The target was a lysyl-tRNA ligase from Halobacteria, possibly a single domain of the enzyme.

Target sequence: MTDLPDAEFDDDTGRALDELADVVEAGHGGEAIQSEIFETAREHDLDPGDLFTAGYRLFFDTDQGPKLGPFLAELDREFVVRRLRREG

Starting nanobody sequence: QVQLVESGGGLVQAGGSLRLSCVVSGSLSDVLFIGWYRQAPGKQRELVAAILLGSMINYVDSVKGRFTISKDNAKKTVYLQMNSLKPEDTADYFCNLVRLGGRIRTVWGQGTQVTVSS

In silico complex, binder last:
Amino acid sequence: MTDLPDAEFDDDTGRALDELADVVEAGHGGEAIQSEIFETAREHDLDPGDLFTAGYRLFFDTDQGPKLGPFLAELDREFVVRRLRREG
Amino acid sequence: QVQLVESGGGLVQAGGSLRLSCVVSGSLSDVLFIGWYRQAPGKQRELVAAILLGSMINYVDSVKGRFTISKDNAKKTVYLQMNSLKPEDTADYFCNLVRLGGRIRTVWGQGTQVTVSS
């Protein structure tokens, strides 16, 4: 069994992940989080697929995965925020 | 030490059925995700079906209505029932498990090949 590392991302993706962490910290529901992933990617000039891929790497060790918003909403909020900020 | 062992793959004609098994050696507590991915030659590994947080089920659109994921906690086994198989389902199928203990951890099985002939 292998630890999922704090994956490294370029500056644009990192800033987008930090913003997404703020959305999660605010306590939004799963569909709201899902919508915010698209909006955050757009605001950072990212393809939404790239931001989803970053999330999949952080939580699933793959480039593809399930709907992230509903999944993240079911996890412990503090853990999700820490993970999105790449803090362990 | 957690290990995953897939079985049940093989050669089957289009329209046929197979059931894949993924046996987990180790604890199933704190499992965030257990599921099936597949990878065809020259393609990215893609999610097929998963059980999240013990109960939330997800399928890729191309298999909805044809594949069913299920689990047997007593046997520590996750199944993928594949019906109405198509040549496009030909791939190496991998079981994956992600768990949260003190840290988030993952393990992959070695895969089981499914070949669907026309």

All structures and binding outcomes described here were computed, and none was measured.

The first variant carried M56→F in CDR2 of the nanobody (numbered sequentially along each chain), and its predicted binding was weaker than that of the starting design. Neither sequence could be placed reliably on the target, so no contacts explained the difference. The starting design remained the baseline.

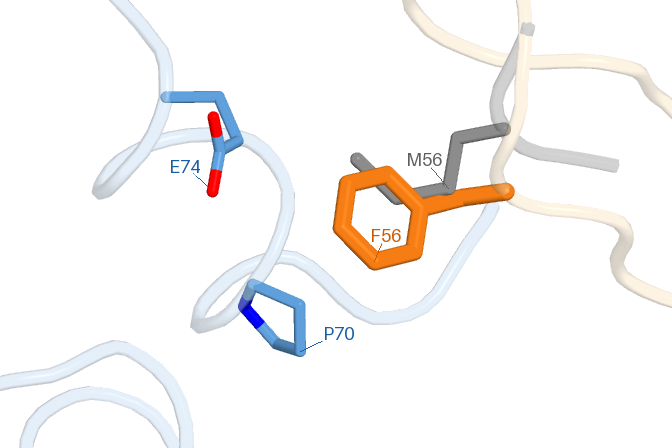
M56→F near target P70 and E74, with the old side chain in gray, the new one in orange and target residues in blue. Dashes in these pictures mark polar contacts in a single prediction; a bond that most other predictions lack is treated as absent in the text.

F33→M + M56→F + N58→A had a positive predicted effect. A defined complex appeared, in which CDR1 residue M33 lay against target F60 and F71. In CDR2, F56 met target P70, F71 and E74, and A58 rested on target P66. Flexible methionine, an aromatic ring and a small methyl group plausibly suited this largely nonpolar surface. M56→F had not helped alone, but the individual contributions within the combination were unresolved. All three mutations entered the baseline.

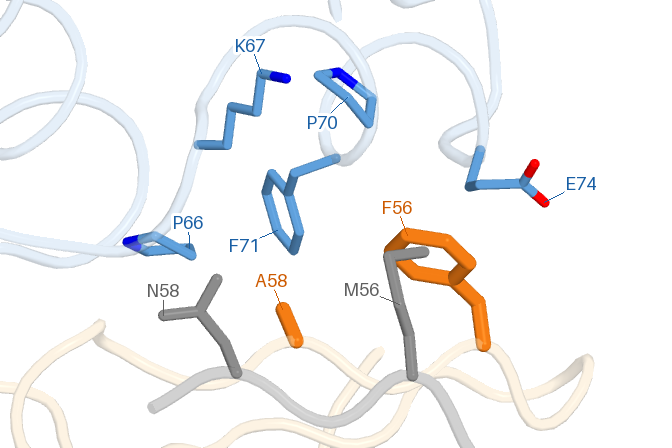
M56→F and N58→A with target P66, K67, P70, F71 and E74.

With L32→F + F56→L + L100→Y, predicted binding was much weaker, and the binding mode became uncertain. In the baseline, CDR1 residue L32 had touched target L75 and F79, and CDR3 residue L100 had also touched F79. Larger rings may have crowded that patch, while leucine at 56 offered less surface to target P70 and F71. No single mutation could be blamed.

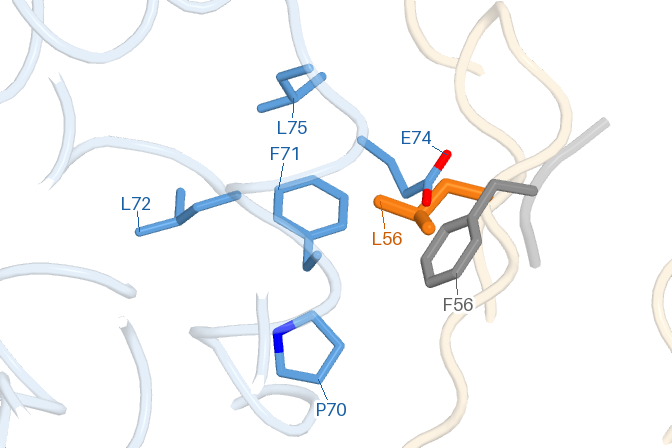
F56→L beside target P70, F71, E74 and L75, with the variant superimposed on the baseline pose.

The predicted effect of M33→A + F56→Y was strongly negative, leaving no dependable model of the complex. Alanine probably lacked the reach of M33 toward target F60 and F71, and tyrosine added a polar hydroxyl to the ring that had lain on target P70, F71 and E74. Either change could have been responsible.

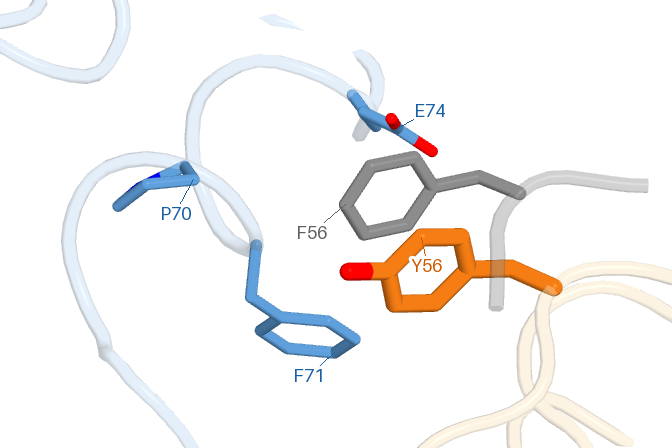
F56→Y with target P70, F71 and E74.

T106→V in CDR3 made predicted binding stronger. Valine kept the backbone hydrogen bond that threonine had made with target T2 and added packing against target L4. The two side chains are similar in shape, so exchanging a hydroxyl for a methyl group likely gave the leucine a better nonpolar partner. A hydrogen bond from framework Y37 to the backbone of target F60 was lost, but the mutation was carried forward.

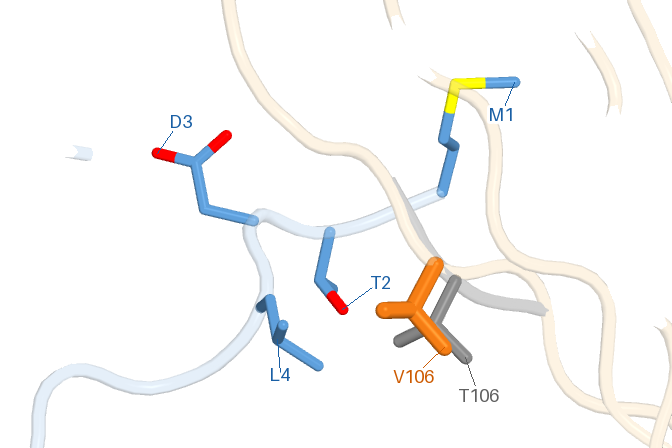
T106→V alongside target M1, T2, D3 and L4.

I104→D, also in CDR3, led to much weaker predicted binding. Isoleucine had shared a backbone hydrogen bond with target L4 and packed against target L4, F79 and G88. With aspartate, the nanobody had no reliable placement. A charged group probably fitted poorly into this nonpolar site as the loop was then arranged.

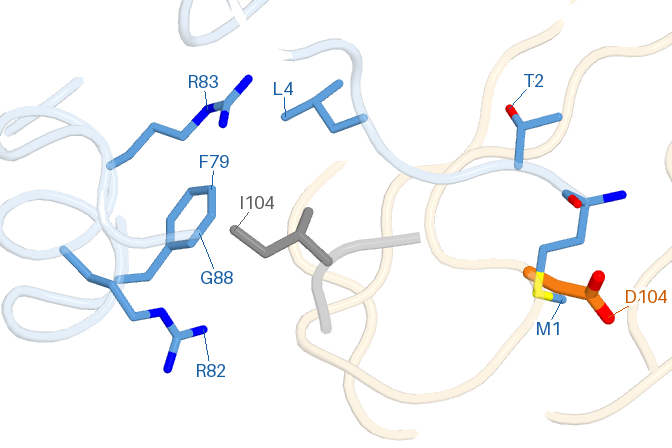
I104→D near target L4, F79, R83 and G88, with the variant overlaid on the baseline pose.

For G101→R + I104→D, the predicted effect was again strongly negative, and no convincing complex formed. CDR3 residue G101 had made no consistent contact with the target. Because the aspartate had been as disruptive alone, the result showed only that arginine at 101 did not compensate for it.

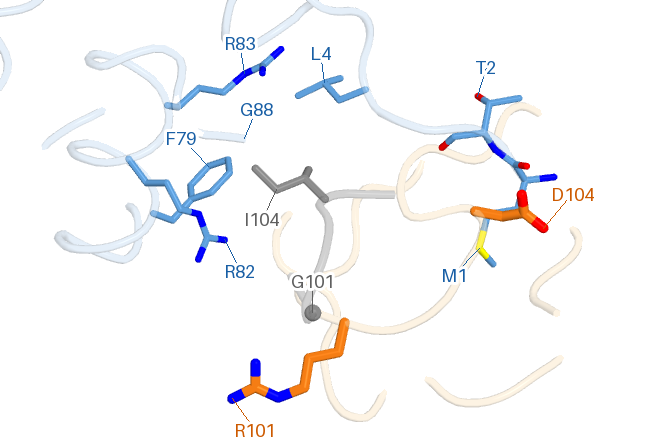
G101→R + I104→D superimposed on the baseline pose, with target L4, F79, R82 and R83.

Predicted binding was far weaker after R103→G. This CDR3 arginine had formed a salt bridge with target D3, and without it the pose was no longer well defined. Glycine both removes the charge and loosens the backbone, and either could have unsettled the loop in this baseline.

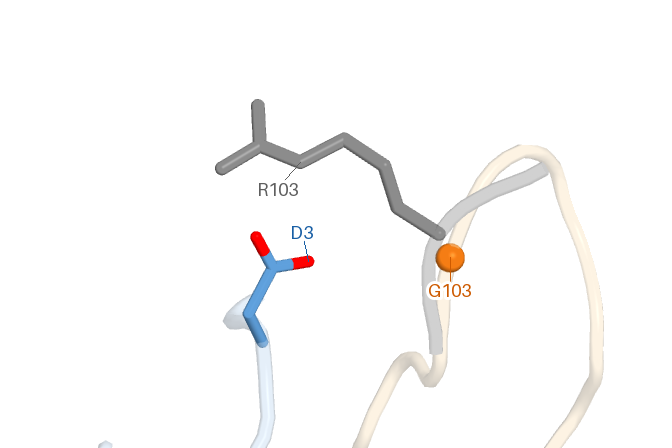
R103→G and target D3.

L32→F + R105→Q had a large negative predicted effect, with no trustworthy pose. CDR3 residue R105 had packed against target M1 and paired with target D3, a salt bridge that neutral glutamine cannot form. Phenylalanine at 32 again put a ring where leucine had met target L75 and F79. The two possible costs could not be separated.

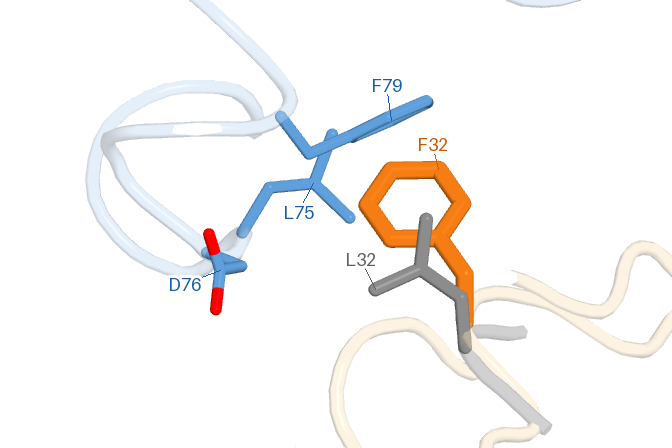
L32→F near target L75, D76 and F79, with the variant placed on the baseline pose.

F56→Y on its own gave much weaker predicted binding. The packing of phenylalanine against target P70, F71 and E74 gave way to an unresolved complex. Since the only addition was a hydroxyl, the site appeared to lack either room or a suitable partner for that group. This mutation could also have accounted for the earlier result with M33→A + F56→Y.

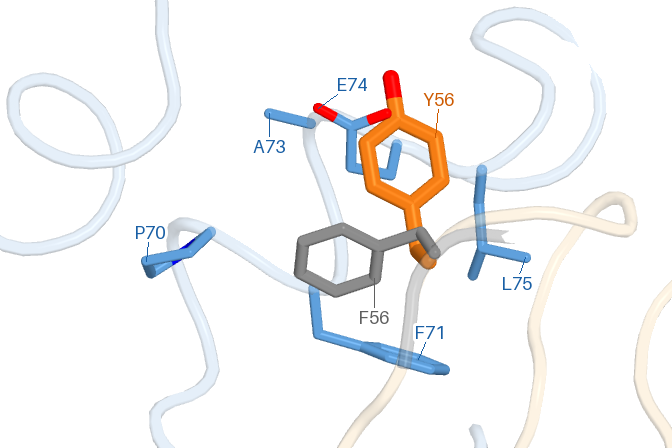
F56→Y overlaid on the baseline pose, with target P70, F71, A73, E74 and L75.

The combination A50→M + V107→N was strongly negative in its predicted effect and could not be positioned with confidence. CDR2 residue A50 had only grazed target F60 and F71, and CDR3 residue V107 had packed on target M1. Methionine may have overfilled a narrow space, or asparagine may have spoiled a nonpolar contact; neither was tested alone.

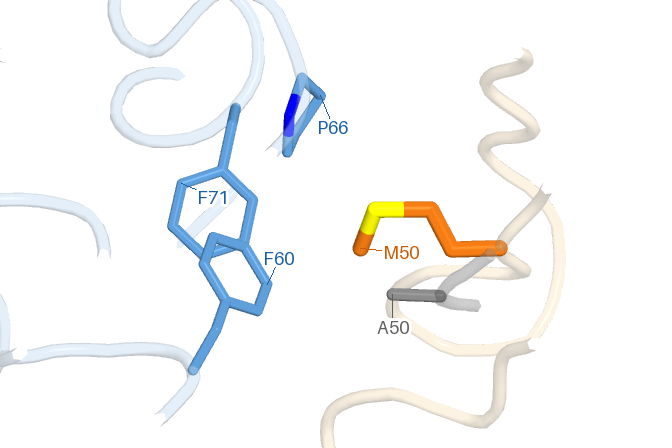
A50→M facing target F60, P66 and F71.

A58→S made predicted binding far weaker. Alanine had sat against target P66, whereas the serine variant had no settled pose. A proline ring offers a hydroxyl no hydrogen-bonding partner, so the site probably preferred a small nonpolar group. That reading was consistent with the absence of a defined complex in the designs that had asparagine here.

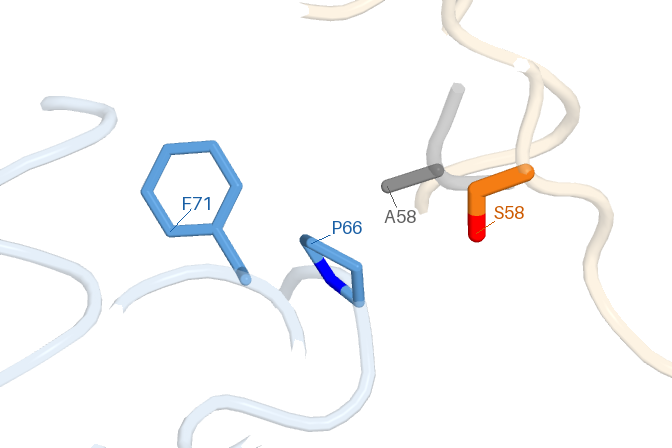
A58→S with target P66 and F71.

In the variant L100→V + R105→Q, the predicted effect was strongly negative, and the complex was again unresolved. The shorter valine may have failed to reach target F79 as L100 had, and glutamine gave up the charge that paired R105 with target D3. Both variants containing R105→Q fared poorly, which implicated the arginine, although each had a second mutation.

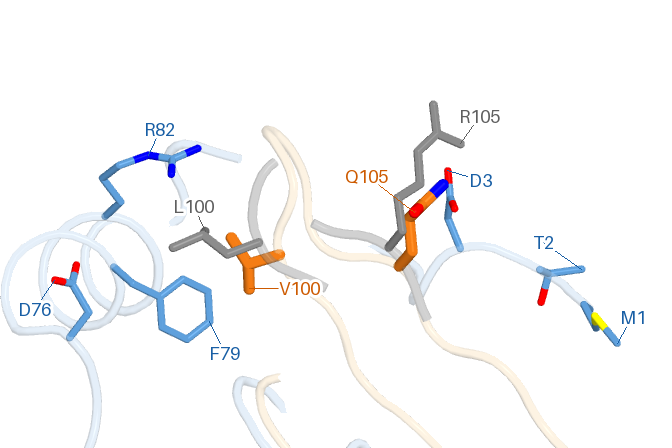
L100→V + R105→Q with target M1, T2, D3, D76, F79 and R82.

I104→R resulted in much weaker predicted binding and no reliable pose. A long, positive side chain replaced the isoleucine that had nestled against target L4, F79 and G88. Lost packing was a plausible cause, as was repulsion from the nearby target R82 and R83.

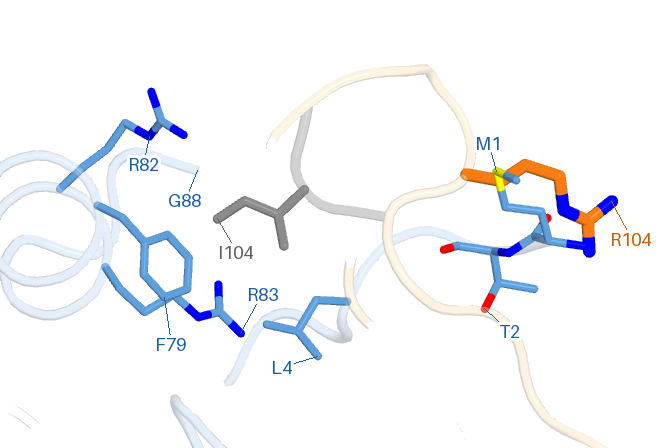
I104→R superimposed on the baseline pose, near target L4, F79, R82 and R83.

L32→Y + I104→L had a negative predicted effect, although the complex stayed well defined. Y32 retained the contacts with target L75 and F79 and added a hydrogen bond to the backbone of target D76, so a ring could be accommodated at this position. L104 kept the backbone bond to target L4 and the packing on L4 and F79, but touched target R83 in place of G88. Framework Y37 lost its packing on target F60, which may have outweighed the new bond. The baseline was unchanged.

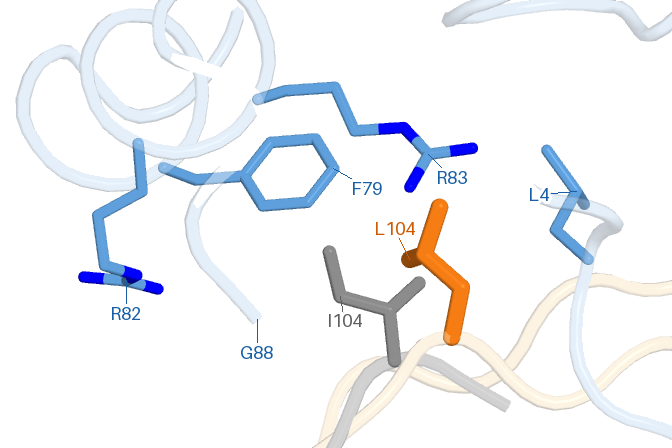
I104→L among target L4, F79, R82, R83 and G88.

With G54→S + I104→D, predicted binding was much stronger. In CDR2, S54 brushed target E74, where glycine had made no lasting contact. D104 lay against target T2, away from the site that isoleucine had occupied, and the other CDR3 contacts shifted. Binder V98 now packed on target L4, L100 reached target D76, and R105 gained a backbone hydrogen bond with target T2. The salt bridge from R103 to target D3 disappeared, as did the packing of R105 and V107 on target M1.

The rearrangement apparently spared the aspartate a nonpolar environment while V98 helped cover target L4. Since I104→D alone had been strongly unfavorable, its benefit or tolerance depended on S54, whose light contact did not explain so large a change. G54→S was never tested alone. Both mutations joined the baseline.

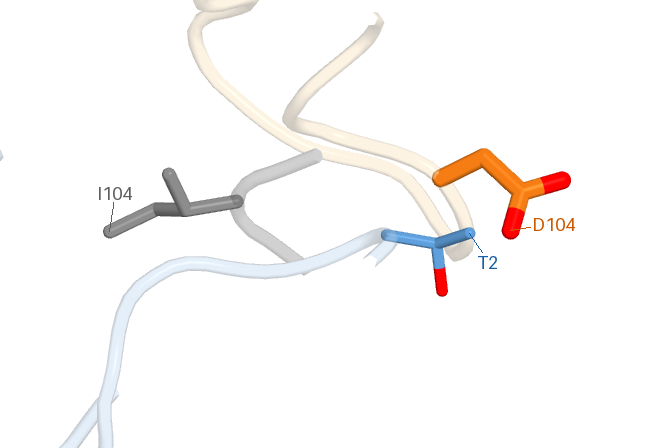
I104→D beside target T2, with the previous binder superimposed on the new pose.

The predicted effect of F56→L was strongly negative. Leucine kept contact with target E74 but lost the packing that phenylalanine had made on target P70 and F71. A new hydrogen bond between binder S54 and target E74 did not make up for it. Nonpolar character alone seemed insufficient here, and the broad, flat ring was probably needed to span the patch.

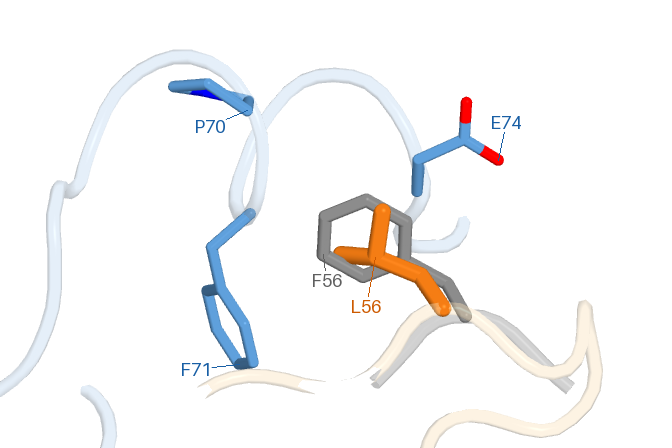
F56→L with target P70, F71 and E74.

M33→R gave far weaker predicted binding, and the pose became indeterminate. Methionine had lain against target F60 and F71. Arginine is also long and flexible, but it would likely have buried a charge against this nonpolar pair.

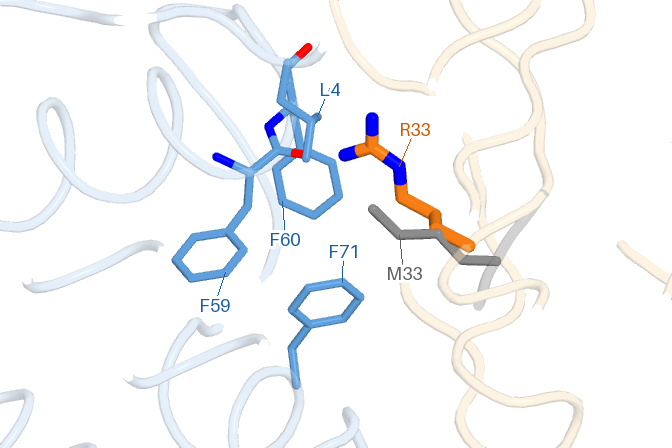
M33→R overlaid on the baseline pose, with target L4, F59, F60 and F71.

The best design overall was the baseline reached with G54→S + I104→D. It carried F33→M + G54→S + M56→F + N58→A + I104→D + T106→V, and had a confidently modelled interface and much stronger predicted binding than the starting nanobody.

Final sequence: QVQLVESGGGLVQAGGSLRLSCVVSGSLSDVLMIGWYRQAPGKQRELVAAILLSSFIAYVDSVKGRFTISKDNAKKTVYLQMNSLKPEDTADYFCNLVRLGGRDRVVWGQGTQVTVSS

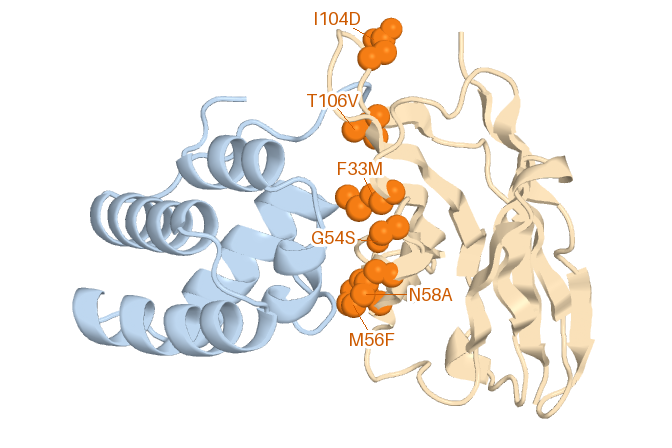
The final complex, with the target in pale blue, the binder in pale orange and side chains that differ from the start as orange spheres.

The predictions favored close nonpolar coverage of target F60, P66, P70 and F71. The preferred binder residues were methionine at 33, phenylalanine at 56 and alanine at 58. Arginine at 33, leucine or tyrosine at 56 and serine at 58 each carried a large predicted cost. Several residues that were never varied extended this surface: binder L52 on target F71, E74 and L75, and framework Y37, E46, L47 and V60 around target residues 60 to 66. Framework R45 added a salt bridge to target D61.

At target F79, the predictions favored keeping the binder leucines at 32 and 100, although these were replaced only in combinations. The target's N-terminus was best engaged by CDR3, through backbone hydrogen bonds from R105 and V106 to target T2, a salt bridge from R105 to target D3, and the nonpolar V98 and V106 against target L4. Position 104 depended on context: isoleucine was preferred with glycine at 54, and aspartate was favored only together with serine there. Overall, the predictions favored well-sized nonpolar side chains on the target's phenylalanines and prolines and positive charges at its D3 and D61, and they disfavored added hydroxyls or charges facing the central nonpolar patch.